A rhodanese domain-containing protein from Chloroflexota posed a problem of mixed chemistry. Its helices and loops carried charged, polar and hydrophobic groups, and an antibody Fv had to fit among them while repaying the cost of displacing their water.

Target sequence: MANNYDDDVLPYETIGTDDAKRMVEGGTRIIDVRTTDEWNYGHIAEASLVPIQGIYTFGKALQEQNLPLDEDVIFVCGSGQRSATASEIASLLGFKKVYNLARGMNGWVNRGYPIER

Starting Fv: VH: EVQLLESGGGLVQPGGSLRLSCAASGFKFSKSLMSWVRQAPGKGLEWVSSISPGRGLKYYADSVKGRFTISRDNSKNTLYLQMNSLRAEDTAVYYCARGKRLPGHSLMYLGVWGQGTTVTVSS VL: QAVLTQPASLSASPGASASLTCTLRSGINVRNYAIYWYQQKPGSPPQYLLRYNSDSDKQQGSGVPSRFSGSKDASANAGILLISGLQSEDEADYYCMIIYVGSMVFGGGTKLTVL

Predicted structure:
Amino acid sequence: MANNYDDDVLPYETIGTDDAKRMVEGGTRIIDVRTTDEWNYGHIAEASLVPIQGIYTFGKALQEQNLPLDEDVIFVCGSGQRSATASEIASLLGFKKVYNLARGMNGWVNRGYPIER
Amino acid sequence: EVQLLESGGGLVQPGGSLRLSCAASGFKFSKSLMSWVRQAPGKGLEWVSSISPGRGLKYYADSVKGRFTISRDNSKNTLYLQMNSLRAEDTAVYYCARGKRLPGHSLMYLGVWGQGTTVTVSS
Amino acid sequence: QAVLTQPASLSASPGASASLTCTLRSGINVRNYAIYWYQQKPGSPPQYLLRYNSDSDKQQGSGVPSRFSGSKDASANAGILLISGLQSEDEADYYCMIIYVGSMVFGGGTKLTVL
């Protein structure tokens, strides 16, 4: 009987800042899960804001975006921790390919990549 | 070979409590999403609760929120469901199920199910 | 209104095909949901059969015969499980499931009888 996959892997992939920049330039959807105040202080221009304040409310808010389940999606927060939670929730909701941006906006700003206010 | 064995079911009065266990073997339990799904006599399947592997996020059906608590003990390869404030409509066979991940995908599905343990809530 | 609706029963002859429907309630669109299918035989736990989102995004469960397949009927707002070449062992209850509003939601199930 064939084994399909190793259960040791996370349900999402963690990616670095440069990979995220390239993917966003290629049209990959990116969702910022920070607070509205953090967003207003500076965000990735291509991003959509869907704050994560609770597991159930975030899941509902994400599904209300009506995103195709078979399209790639990147989640970003300040440091990568909140967006790891968001990535887990998205994978449970049936998104096929989910990415978490390591180092979040801290890494983005450190690389000198553009932000919008 | 993957095995899931539920236990802890029984007869309980309304308002009472039970704790279900699911002993797991044959896979890396700590790396798997685990779920409880129940089936009332002569009725369909109803998802109850899930717990994620890494961060241990806990998910509940509306019908059980505030009354049921899912947990896991990775050192014992055991999944738990603490059921409080039980009602007659909680009467069901409770299945333990293991989530599996598809290649190159974030998607998860309930790929392996236990035999179930029966909970009867009756005066 | 239930999120997923399945007919309570369906009968078909050995060798024929059965088409089991899983209809989403109005206000949610089958295009936005992968449809998961489970089989349950009397006295046994459910077993995963397959999931279908699109022809390019589908997956057959391990050991599930190719005569089981999934599709969607957009005009009926429904997922479909097709079982071709029916065999007596296909007599079972069949459940569809979607992940909806942070929850796994099952249909009520269809009892398939092979006569």

Every statement about binding here came from computed assessments of modelled structures, and none from measurement. Numbering is sequential along each chain; antibody residues are marked VH or VL, and numbered residues without a mark belong to the target. Each candidate was ranked against the baseline, the best design up to that point.

VH Y59N, in CDR-H2, was predicted to impair binding. A broad aromatic ring gave way to a short polar amide. Neither the starting Fv nor this candidate could be placed reliably on the target, so no particular contact could be blamed.

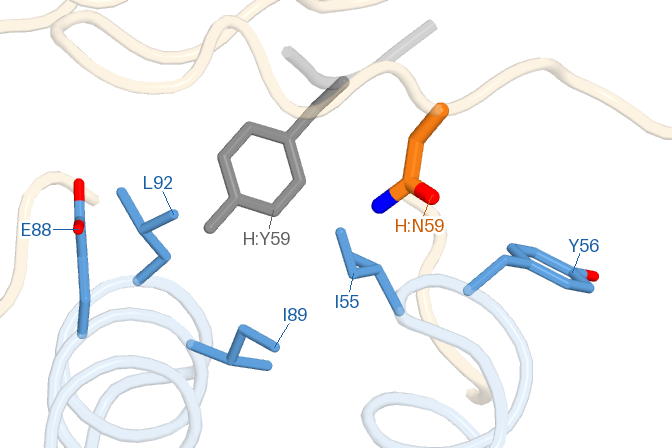
VH Y59N with Ile55, Tyr56 and Leu92, showing the old side chain in gray, the new in orange and target residues in blue. Here and below, any dashes link polar atoms that lie close in one sampled model; a bond that most other predictions lack is treated as absent in the text.

With VH Y59K, predicted affinity also fell. Again there was no dependable pose, but the failure of both an amide and a flexible cation suggested a preference for the ring. The tyrosine stayed.

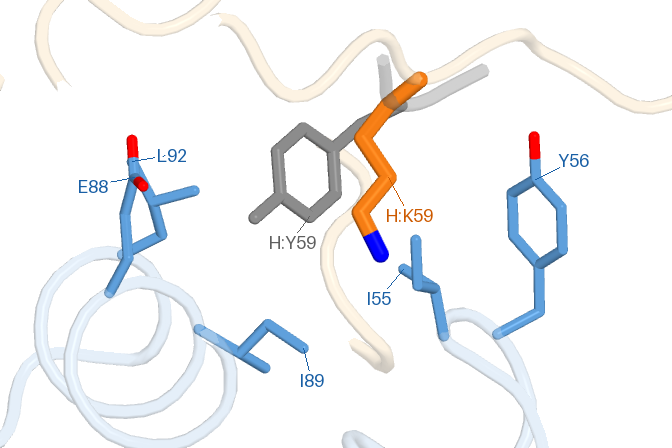
VH Y59K with target Ile55, Tyr56, Glu88 and Leu92.

VH R55L, in the same loop, was predicted to improve binding and became the baseline. The complex now took a well-defined pose, with leucine resting against the helical residues Thr85 and Glu88. A compact hydrocarbon probably suited threonine's methyl group and glutamate's methylenes better than a bulky, strongly hydrated guanidinium did.

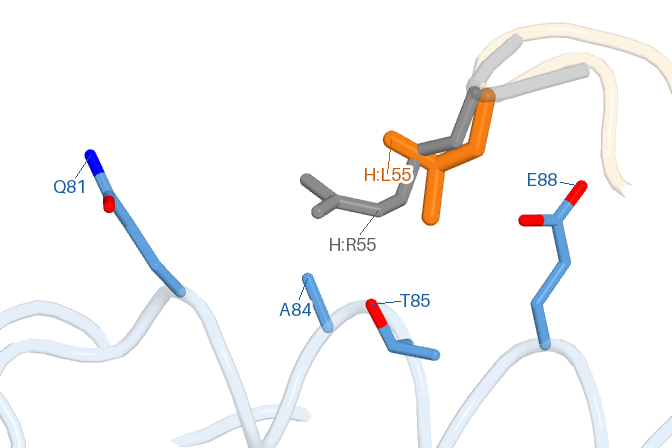
VH R55L with target Ala84, Thr85 and Glu88.

Predicted affinity fell with VH M108Y, in CDR-H3. Methionine had lain against Pro11, whereas tyrosine left the pose uncertain. A flexible thioether may have fitted around the proline in a way that a rigid phenol could not.

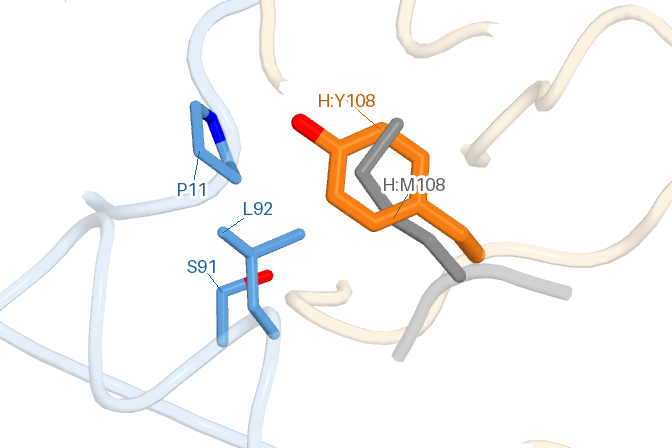
VH M108Y with target Pro11, Ser91 and Leu92.

VH L55S was predicted to weaken binding. Leucine had covered Thr85 and Glu88, and with serine the model no longer settled on a clear arrangement. Serine was presumably too short and polar to supply that nonpolar surface.

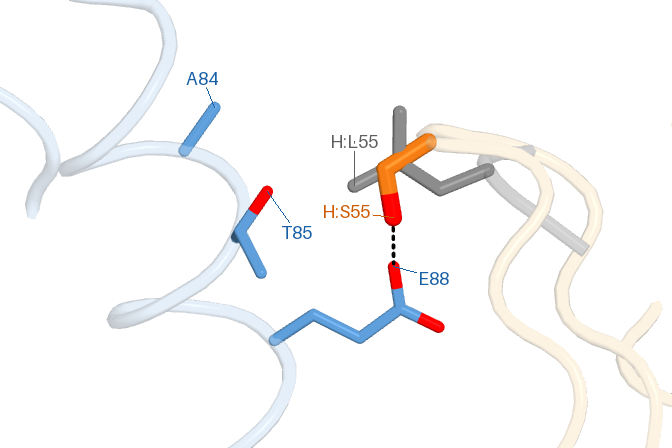
VH L55S with target Ala84, Thr85 and Glu88.

VH G26K, in CDR-H1, left predicted affinity about level. Glycine had made no lasting contact, and lysine only grazed Ala2, while nearby VH Lys28 lost its salt bridge to Asp8. The added charge brought no net benefit, and glycine was retained.

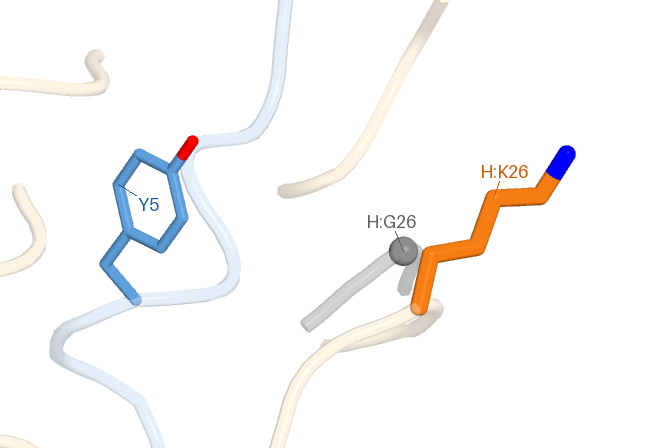
VH G26K with target Tyr5.

VH S106G, in CDR-H3, also made little difference to predicted binding. Serine had touched Ser91 and Val98 and hydrogen-bonded to the backbones of Pro11, Lys96 and Val98; glycine kept only the main-chain bond to Lys96. The contacts did not explain this tolerance, although a hydroxyl's bonds may do little more than repay its desolvation. The baseline kept serine.

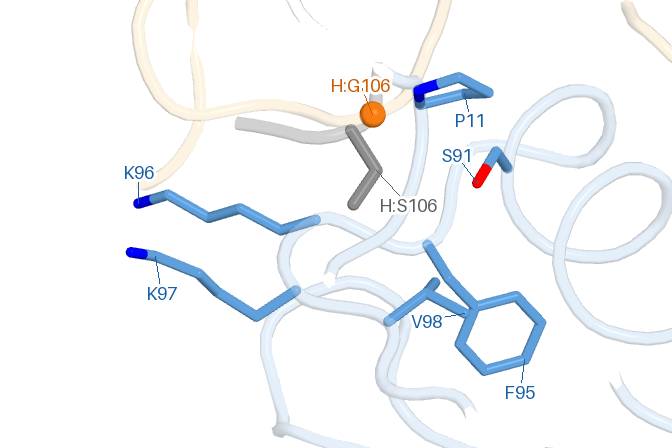
VH S106G with target Pro11, Ser91, Lys96 and Val98.

The charge reversal VH R101E lowered predicted affinity. This CDR-H3 arginine had rested on Asp7 and Pro11, and glutamate gave no reliable pose. Repulsion from the acidic loop of Asp6, Asp7 and Asp8 was a likely cause.

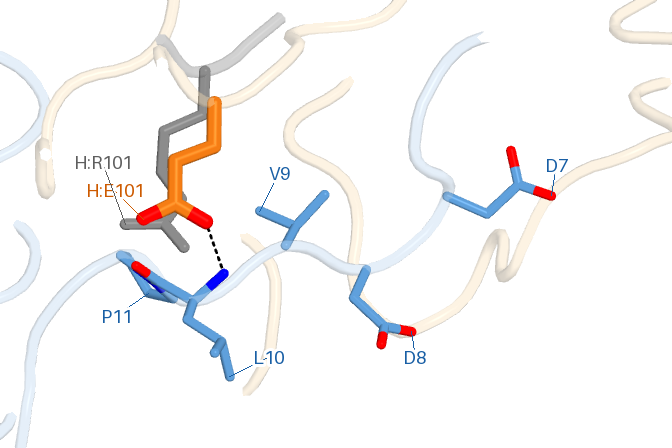
VH R101E with the target loop from Asp7 to Pro11.

With VL N32Y, in CDR-L1, predicted affinity rose sharply, and the change was carried forward. Asparagine had touched and hydrogen-bonded to Asn66; tyrosine gave up that bond and spread across Asn66 and Leu67. Elsewhere, VL Ser54 gained a hydrogen bond to Asp70 and VL Ser56 a backbone bond to Lys96. VH Leu57 shifted from Glu88 to Ile89, while VH Tyr59 lost contact with Ile55 and VH Lys65 with Tyr56. The gain may have reflected both wider coverage of the loop and a reseating of the Fv.

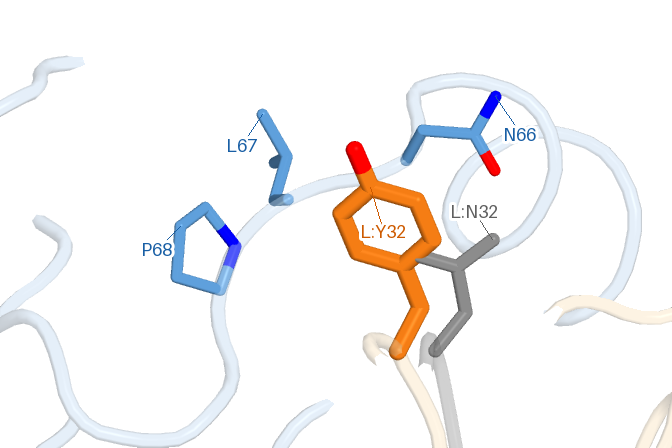
VL N32Y with target Asn66, Leu67 and Pro68.

VL D57N, in CDR-L2, was predicted to impair binding. Aspartate had contacted both Asp70 and Lys96. Asparagine hydrogen-bonded to Asp70, as VL Asn53 now did, but lost Lys96, and VL Arg51 released the backbone of Gly94. The new bonds apparently did not compensate, perhaps because the negative charge had helped to organize these basic side chains.

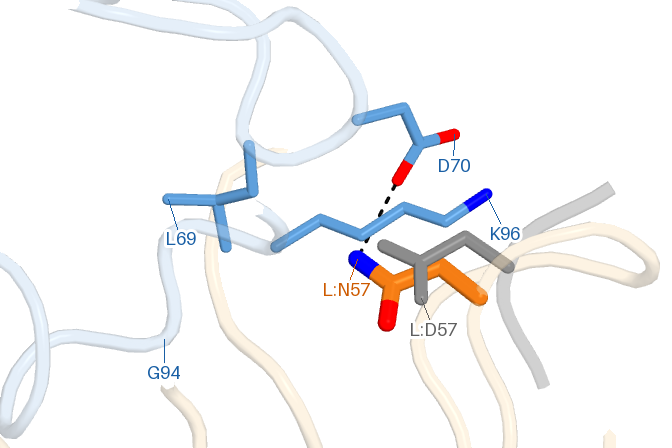
VL D57N with target Asp70, Gly94 and Lys96.

Predicted affinity dropped with VH G99R. Glycine had no persistent target contact, and arginine merely brushed Leu92. The contacts offered little explanation, but a large charged group near the base of CDR-H3 could have disturbed the loop's shape.

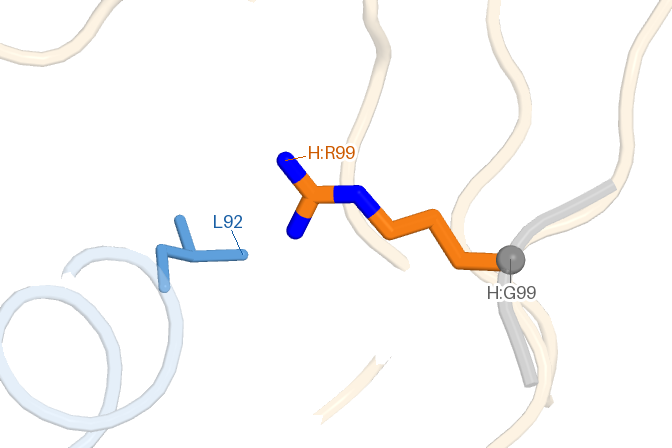
VH G99R with target Leu92.

VH P53N, in CDR-H2, was predicted to be roughly neutral and was not kept. Proline had only skimmed Glu88 and asparagine found no regular partner, although VH Leu55 gained a backbone hydrogen bond to Glu88. Neither side chain seemed to contribute much directly.

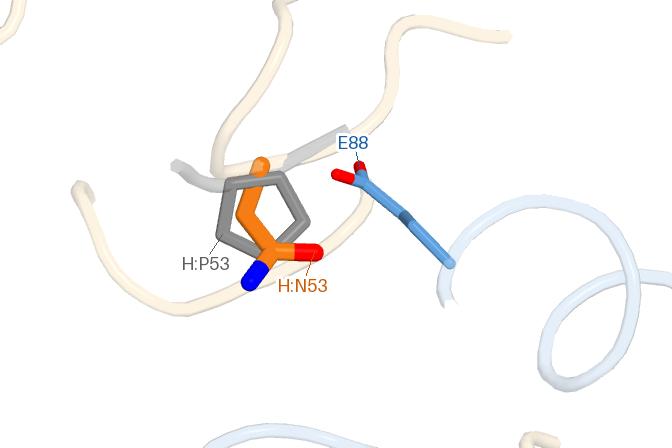
VH P53N with target Glu88.

VH L107A, in CDR-H3, was predicted to improve binding greatly and entered the baseline. Alanine sat against Gly94 just as leucine had, and VL Asp57 lost its contact with Lys96, so the contacts did not account for the gain. One possibility was that a methyl group met this target loop with less crowding than a branched chain.

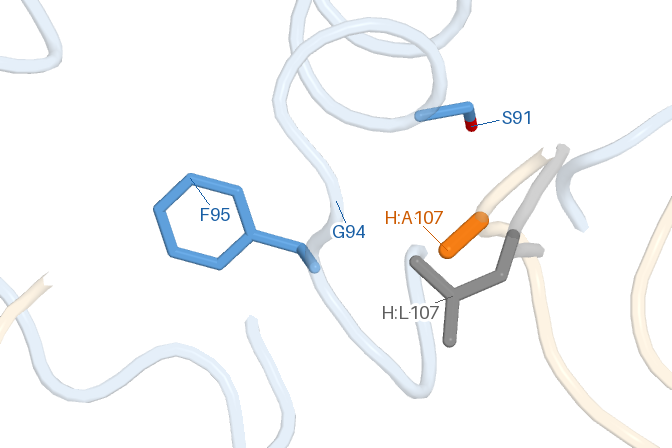
VH L107A with target Ser91, Gly94 and Phe95.

Predicted affinity held steady with VL S56N, in CDR-L2. Both residues made a backbone hydrogen bond to Lys96, an interaction that appeared indifferent to which small polar side chain was present. Serine remained.

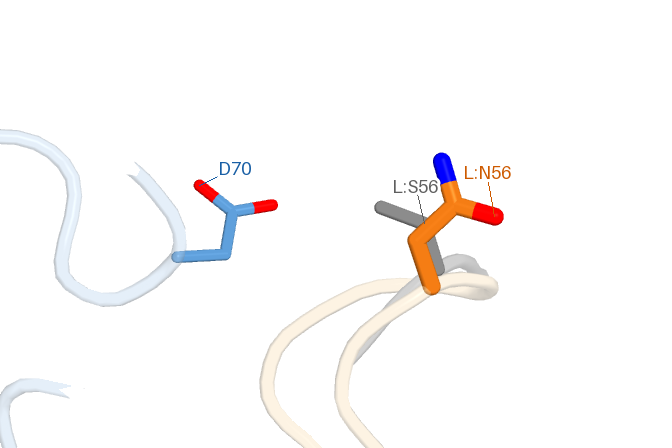
VL S56N with target Asp70.

VL I99Y, in CDR-L3, likewise left predicted binding much as it was. Tyrosine preserved isoleucine's backbone bond to Gln63 and its contact with Leu93, and also reached Leu92. New packing appeared in VH, but hydrogen bonds from VH Lys58 to Tyr56 and from VL Ser54 to Asp70 disappeared. Gains and losses may have cancelled, and the baseline stood.

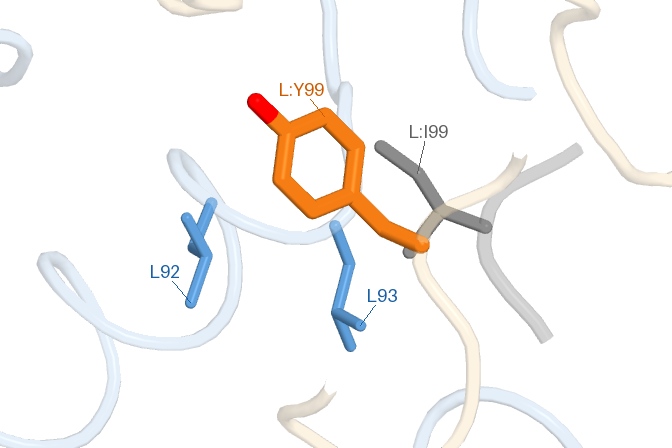
VL I99Y with target Leu92 and Leu93.

VL G102V, in the same loop, raised predicted affinity and was adopted. Glycine had made only glancing contact with Gln63 and Leu93, whereas valine nestled against the helical residues Ile55 and Tyr56. Contacts also formed between VH Tyr59 and Ile55, VH Leu55 and Ala84, and VL Ile99 and Leu92, although VH Lys58 lost its backbone bond to Tyr56. Valine plausibly completed a hydrophobic cluster shared by both chains.

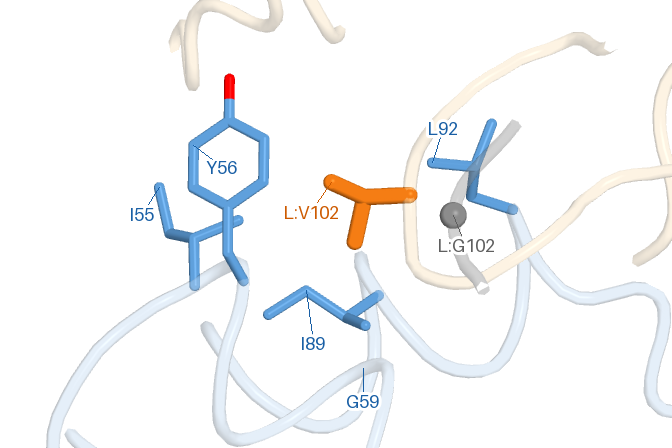
VL G102V with target Ile55, Tyr56, Ile89 and Leu92.

VH L55K produced no clear shift in predicted affinity, so leucine stayed. Leucine had packed against Ala84, Thr85 and Glu88, with a backbone bond to Glu88; lysine only brushed Gln81, Ala84 and Thr85, and VL Ser54 lost its bond to Asp70. These thinner contacts left the tie unexplained. Lysine's methylenes may have partly replaced leucine, which would suggest that arginine's earlier disadvantage lay in its head group's bulk more than its charge.

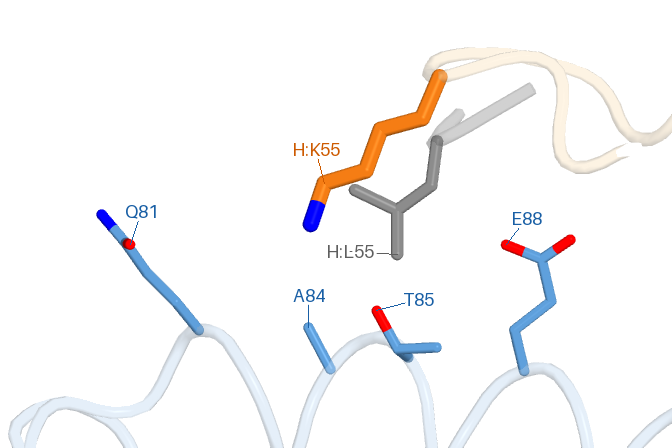
VH L55K with target Gln81, Ala84, Thr85 and Glu88.

The highest-ranked design combined VH R55L+L107A with VL N32Y+G102V. Its interface was modelled with confidence, and its predicted affinity stood far above that of the starting Fv.

Final Fv: VH: EVQLLESGGGLVQPGGSLRLSCAASGFKFSKSLMSWVRQAPGKGLEWVSSISPGLGLKYYADSVKGRFTISRDNSKNTLYLQMNSLRAEDTAVYYCARGKRLPGHSAMYLGVWGQGTTVTVSS VL: QAVLTQPASLSASPGASASLTCTLRSGINVRYYAIYWYQQKPGSPPQYLLRYNSDSDKQQGSGVPSRFSGSKDASANAGILLISGLQSEDEADYYCMIIYVVSMVFGGGTKLTVL

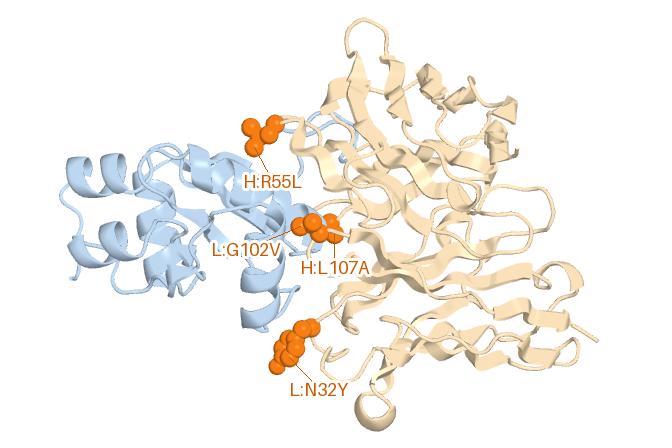
The final complex, with the target in pale blue, the Fv in pale orange and the side chains that differ from the start as orange spheres.

On the target's helices, the predictions favored nonpolar coverage. That meant valine at VL 102 against Ile55 and Tyr56, an aromatic ring at VH 59 against Ile55 and Leu92, and isoleucine or tyrosine at VL 99 against Leu92 and Leu93. Beside Thr85, VH 55 was best served by an aliphatic stretch, from leucine or lysine, with serine and arginine disfavored.

On the loops, the predictions favored matched charge and size: arginine at VH 101 beside Asp7, aspartate at VL 57 near Asp70 and Lys96, tyrosine at VL 32 over Asn66, flexible methionine at VH 108 on Pro11, and small alanine at VH 107 against Gly94. Extra hydrogen bonds alone were a poor guide to predicted affinity. The changes to avoid were placing an acid against the aspartate-rich loop, neutralizing VL Asp57, stripping the ring from VH Tyr59, and crowding CDR-H3 with larger side chains at VH 99, 107 or 108.